# Minibinder substitutions against a TIGR04076 family protein

The target is a TIGR04076 family protein from the Terrabacteria group.

Target sequence: MRKNVKITVLRTEYYQDLAEQYAIPNLGMCPFHQKGQVLYSDGINPPEGMCGVAWQDLEPWVRQLSEGGLLQPSGTWLKDDSIGVFACPDGVRPVIFLLEAVD

Starting binder sequence: SYEEKVRRAREELVRKVKASLAKLRSFGGKFKALENSLKIILRLAQESDDVARLKVLYHQFKYAMTMYLTKKRGDPAAREALRFHKRLMQ

A model of the two together, with the target as the first chain:
């Protein structure tokens, strides 16, 4: 039976030095996510409000967690290999997500 | 006037995002995650009264379309959507 996956925004980052050097003026924080936001996926579908670019990078891990598996091989440096901690692909202002299978 | 600049910027961004949503929807939900991002960008653009914010949303729209579809470029639908995007942005 497939489990739901809880996606928590642990934080949003903004690297001021990188933004000043490389970003357009007035970039601002991510428009999709904010610290403390919680979203749920059924393991297959993106949750409403989830950034599509981030989802595309997270979906293999969301699927793996939803199938009851441990994250392999990407979880090998975490204390708990049953969770995921990932950044979105925006290197200037990444959103940091926590992925957890839930019943 | 500033208000006219805001209106023109909003109208242009809204037009492009709506056209892109219509194109993406023609693929039957294949790009649902990207559609969701564009719907959020559309709402934020319609609510904005600030040219600087509209310019950032415009770049976010280009980023979302390009990054998402390029990663899926093995799919002919994604390649067609990328060609549509390039024509729209000319």
């Amino acid at each position: 039976m497939r489990k739901n996956v809880k996606i928590t925004v642990l934080r949003t980052e903004y690297y001021q030095d990188l933004a000043e050097q490389y970003a357009i003026p007035n970039l601002g924080m991510c428009p999709f996510h904010q610290k403390g936001q919680v979203l749920y996926s059924d393991g297959i579908n993106p949750p409403e409000g989830m950034c599509g670019v981030a989802w595309q990078d997270l979906e293999p891990w969301v699927r793996q967690l939803s199938e009851g598996g441990l994250l392999q091989p990407s979880g090998t440096w975490l204390k708990d290999d049953s969770i995921g901690v990932f950044a979105c692909p925006d290197g200037v202002r990444p959103v940091i997500f926590l992925l957890e299978a839930v019943d | 006037s500033y208000e006219e600049k805001v209106r023109r910027a909003r109208e242009e961004l809204v037009r492009k995002v709506k056209a892109s949503l219509a194109k993406l929807r023609s693929f039957g939900g294949k790009f649902k995650a990207l559609e969701n991002s564009l719907k959020i960008i559309l709402r934020l653009a319609q609510e904005s009264d600030d040219v600087a914010r509209l310019k950032v949303l415009y770049h976010q729209f280009k980023y979302a379309m390009t990054m998402y579809l390029t990663k899926k470029r093995g799919d002919p639908a994604a390649r067609e959507a990328l060609r549509f995007h390039k024509r729209l942005m000319q």

The structures here are predicted, and every binding outcome is computed from them rather than measured.

## Binder helix 3

Binder K55 sits on helix 3 and has no steady contact with the target. True or false: K55V would cost the binder some of its predicted binding.

True, binding is predicted to fall, so the starting sequence remains the working design. The variant cannot be placed on the target with confidence, and the contacts do not explain why.

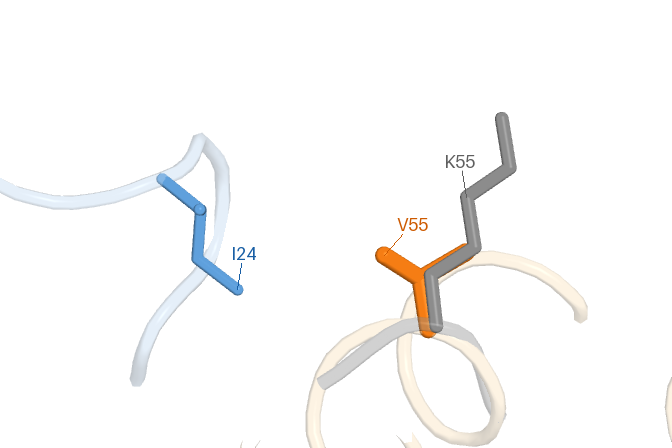
K55V near target I24, laid onto the earlier design's pose, with the old side chain gray, the new one orange and the target blue. Here and below, any dashes link polar atoms that lie close in one sampled model; some don't hold up in repeat predictions, and the text doesn't count them.

Binder A64, further along helix 3, only grazes target V53. Would A64W disrupt binding?

Yes, predicted binding is weaker, and A64 stays. No reliable bound arrangement emerges, possibly because tryptophan is too bulky for the space beside target V53.

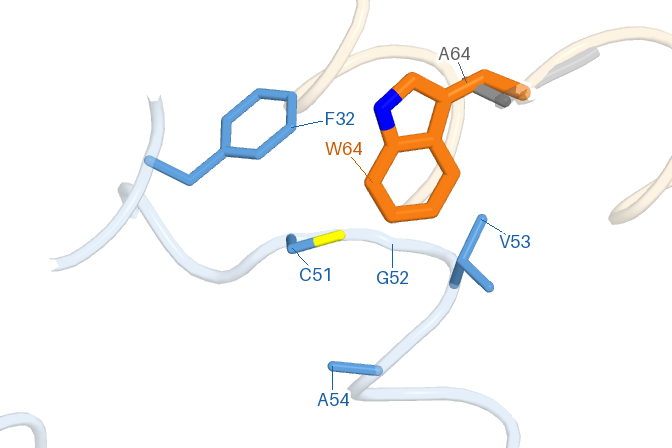
A64W laid onto the earlier design's pose, with target F32, G52 and V53.

Binder Q60, on helix 3, rests against target P31 and hydrogen-bonds to target R93. Is binding lower or higher after Q60W?

Lower, by prediction, so the working design is unchanged. The variant's position on the target is uncertain. The large ring may fit poorly against these target loops.

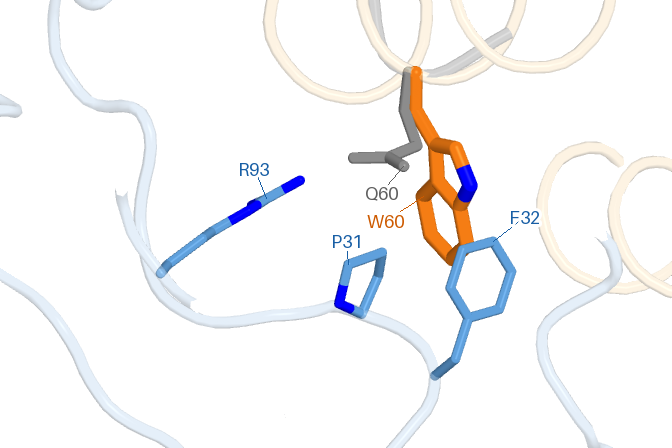
Q60W laid onto the earlier design's pose, with target P31, F32 and R93.

Q60D replaces the same glutamine beside target P31 and R93. True or false: this substitution would cost the binder some binding.

False; predicted binding rises greatly, and Q60D enters the working design. Binder D60 still lies against target P31 and forms a salt bridge with target R93. A short, negative side chain probably suits both the available space and the arginine's positive charge.

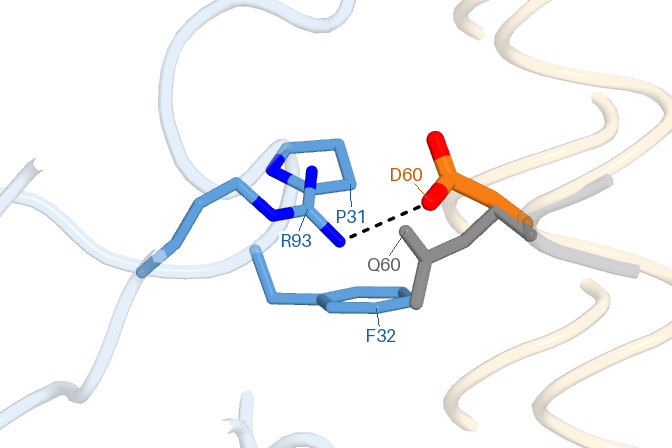
Q60D with target P31, F32 and R93.

## The face formed by helices 2 and 3

In the working design, binder K39 on helix 2 forms a salt bridge with target E48. Would K39N disrupt binding?

Yes, modelled binding drops sharply, and K39 is kept. Binder N39 has no steady target contact. Being shorter and uncharged, it cannot replace the salt bridge, which may account for some of the loss.

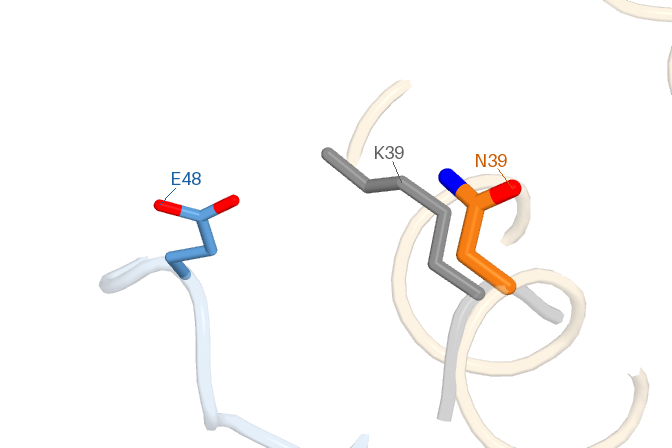
K39N with target E48.

Binder Y63, on helix 3, leans on target V53. Is binding lower or higher after Y63L?

Much lower in the prediction, so Y63 stays. The variant has no dependable placement on the target. Leucine is hydrophobic too, which suggests that a nonpolar surface is not all this position needs.

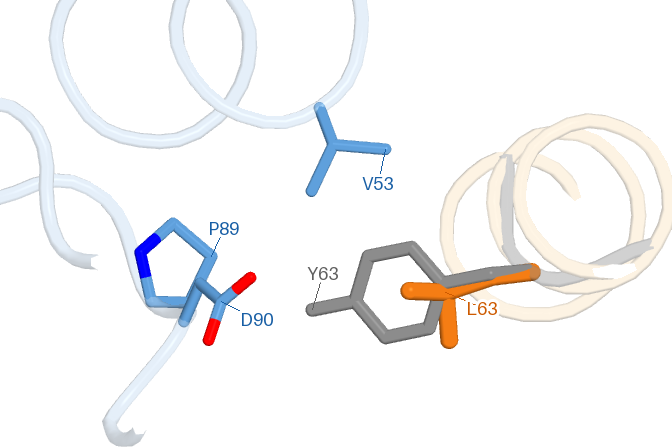
Y63L with target V53, P89 and D90.

Binder D60 touches target P31 and pairs with target R93. True or false: D60I would cost the binder some binding.

False; predicted binding is retained, though without a clear gain the working design keeps D60. Binder I60 nestles against target P31 and F32, and this nonpolar contact may make up for the missing charge pair. Binder N36 also loses its hydrogen bond to the backbone of target P47, and binder K39 its salt bridge with target E48, so that bridge seems not always to be required.

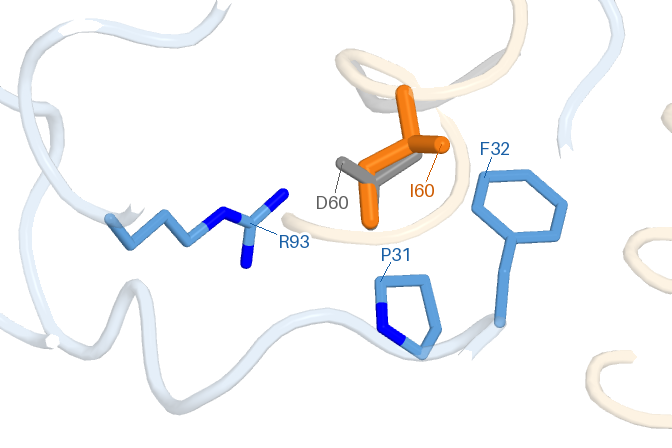
D60I with target P31, F32 and R93.

Binder A33, on helix 2, is tucked against target P46 and W55. Would A33L disrupt binding?

Yes, the predicted loss is severe, and A33 remains. No trustworthy complex is obtained. The helix probably approaches the target so closely here that a methyl group fits and leucine does not.

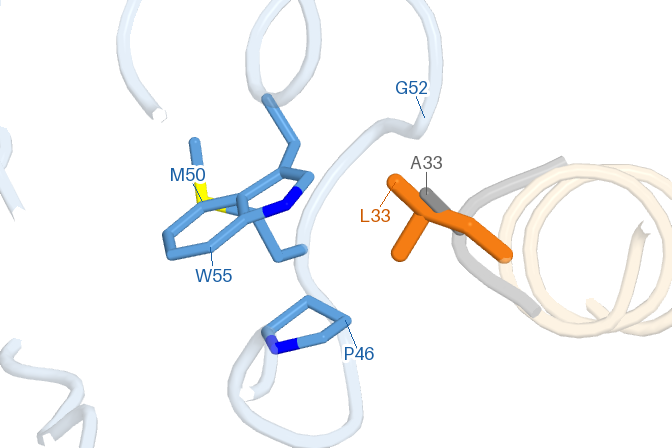
A33L with target P46, M50, G52 and W55.

Binder L44, on helix 2, lies against target P31. Is binding lower or higher after L44Q?

Neither; computed binding is essentially the same, and L44 stays. Binder Q44 keeps the contact with target P31 and adds a hydrogen bond to its backbone. That bond may merely repay the cost of drawing a polar group out of water.

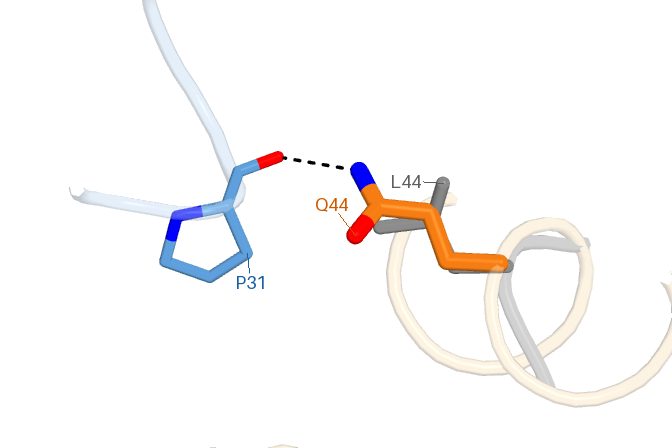
L44Q with target P31.

## The edges of the interface

Binder K23, on helix 1, has no steady target contact, while binder K72, on helix 3, just brushes target Q56. True or false: K23I+K72R would cost the binder some binding.

False; it gains predicted binding, and both substitutions join the working design. Binder R72 now rests against target Q56, while binder I23 has no lasting contact. Arginine's broad end group may help, as might an indirect effect of the isoleucine, but this trial cannot separate the two.

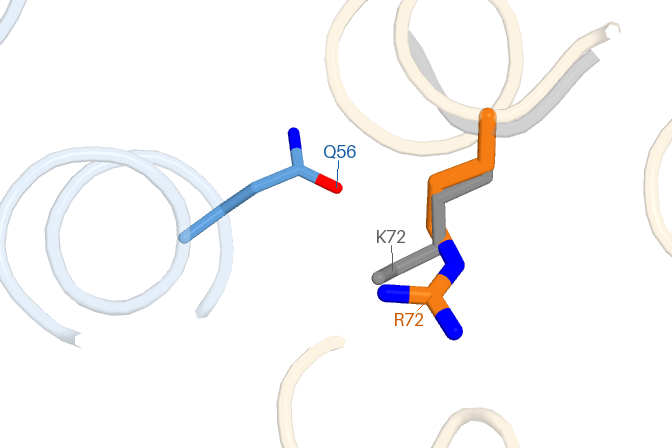
K72R with target Q56.

Binder N36, on helix 2, lightly touches target P46, P47, E48 and M50. Would N36R disrupt binding?

Yes, predicted binding falls steeply, so N36 is retained. Binder R36 lies against target E48 and forms a salt bridge with it. Binder K32 also gains a hydrogen bond to target N45, and binder A52 a contact with target N26. These apparently favorable contacts do not explain the loss.

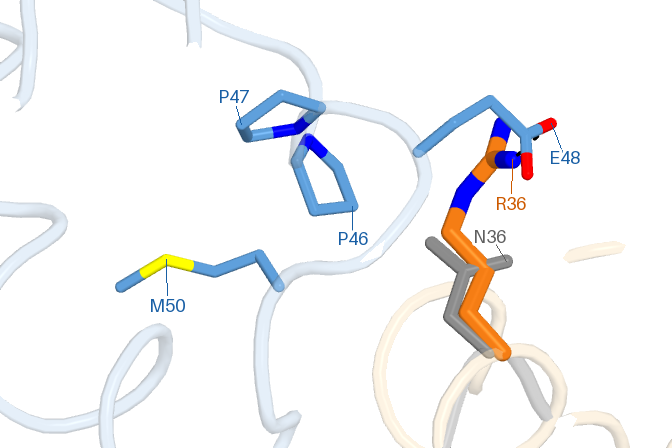
N36R with target P46, P47, E48 and M50.

Binder K32, on helix 2, rests on target P46. Is binding lower or higher after K32R?

Neither; it is predicted to be about the same, and K32 stays. Binder R32 meets the same proline, probably because either long side chain can lie along its ring. A backbone hydrogen bond between binder Y68 and target Q56 disappears without evident cost.

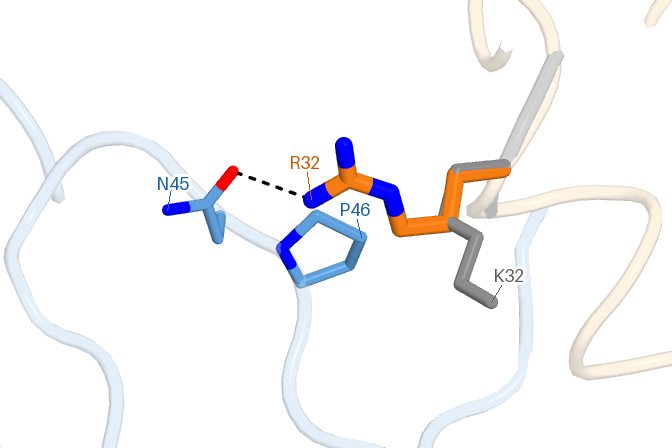
K32R with target N45 and P46.

## Helix 3 and the target surface around V53

On helix 3, binder L57 skims target P31, and binder Y63 sits against target V53. True or false: L57K+Y63W would cost the binder some binding.

True, much of the predicted binding is lost, and neither substitution is kept. The variant cannot be positioned reliably. Lysine might unsettle the binder's own packing, or tryptophan might crowd the interface, but their effects cannot be told apart.

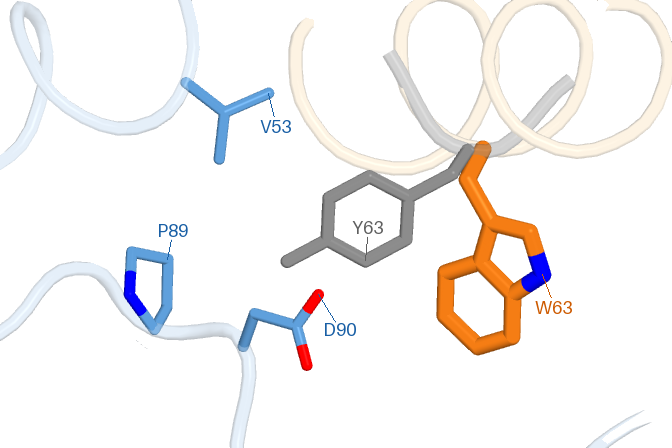
Y63W laid onto the earlier design's pose, with target V53, P89 and D90.

Y63K changes only the binder tyrosine that lies against target V53. Would it disrupt binding?

No, modelled binding looks undisturbed, and the working design keeps Y63. Binder K63 reaches target D90 and forms a salt bridge, though it also comes near the positive charge of target R93. The new pairing may offset both that repulsion and the lost contact with target V53, an option leucine lacks.

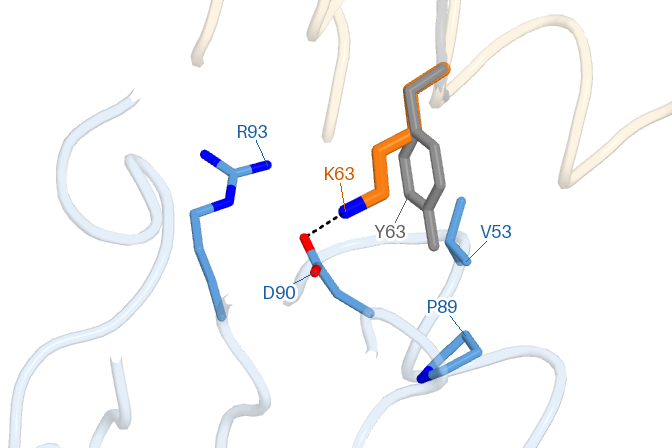
Y63K with target V53, P89, D90 and R93.

Binder K71, on helix 3, touches target Q56 and forms a salt bridge with target D57. Is binding lower or higher after K71R?

Neither; the prediction hardly moves, so K71 remains. Binder R71 preserves both interactions and adds a hydrogen bond to target Q56. The shared positive charge probably matters more than which residue supplies it.

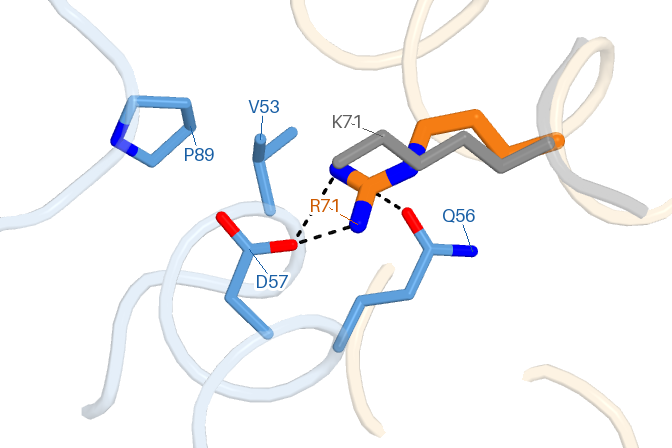
K71R with target V53, Q56, D57 and P89.

Binder A64 still makes only glancing contact with target V53. True or false: A64Q would cost the binder some binding.

False; the predicted gain is large, and A64Q enters the working design. Binder Q64 fits against target F32 and V53 and hydrogen-bonds to the backbone of V53. Binder N36 also settles against target E48, and binder A52 against target N26. A slim, flexible glutamine seems to fill space that alanine leaves empty and that may be too tight for tryptophan.

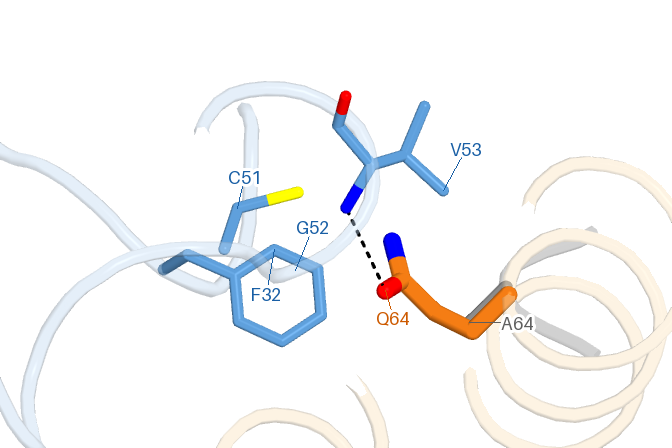
A64Q with target F32, C51, G52 and V53.

## The whole interface

The best design of the series carries K23I+Q60D+A64Q+K72R. Its interface is modelled with confidence, and its predicted binding is far better than that of the start.

Final binder sequence: SYEEKVRRAREELVRKVKASLAILRSFGGKFKALENSLKIILRLAQESDDVARLKVLYHDFKYQMTMYLTKRRGDPAAREALRFHKRLMQ

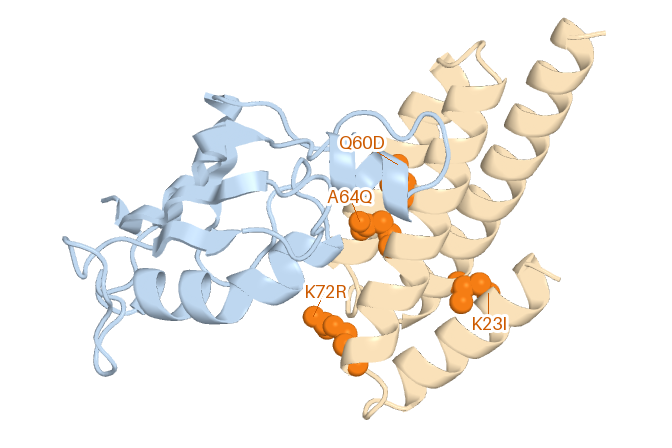
The final complex, with the target pale blue, the binder pale orange and the side chains that differ from the start as orange spheres.

The predictions favor a binder that lays two helices across target P31, F32, G52, V53 and Q56. The clearest gains lie on helix 3. Binder position 60 does best with aspartate, which pairs with target R93, or isoleucine, which covers target P31 and F32. Position 64 favors glutamine, which combines packing with a hydrogen bond to the target backbone. Position 63 accepts tyrosine against target V53 or lysine against target D90, and position 71 takes lysine or arginine opposite target D57. Binder R72, which hydrogen-bonds to target Q56 in the final model, is supported only together with binder I23.

On helix 2, the predictions favor a small alanine at 33, asparagine at 36 and lysine at 39. Position 32 tolerates lysine or arginine, and position 44 leucine or glutamine. Binder S37, I40 and I41 gather around target F32, binder V56 and H59 meet target I24, and binder M67 and Y68 meet target V53, but no trial tests alternatives there.

The substitutions to avoid, according to the predictions, are tryptophan at binder position 60 or 64, leucine at 33 or 63, N36R, K39N, K55V and the pair L57K+Y63W. An added hydrogen bond or salt bridge does not by itself ensure stronger predicted binding, and seems to help most when the side chain also suits the space it occupies.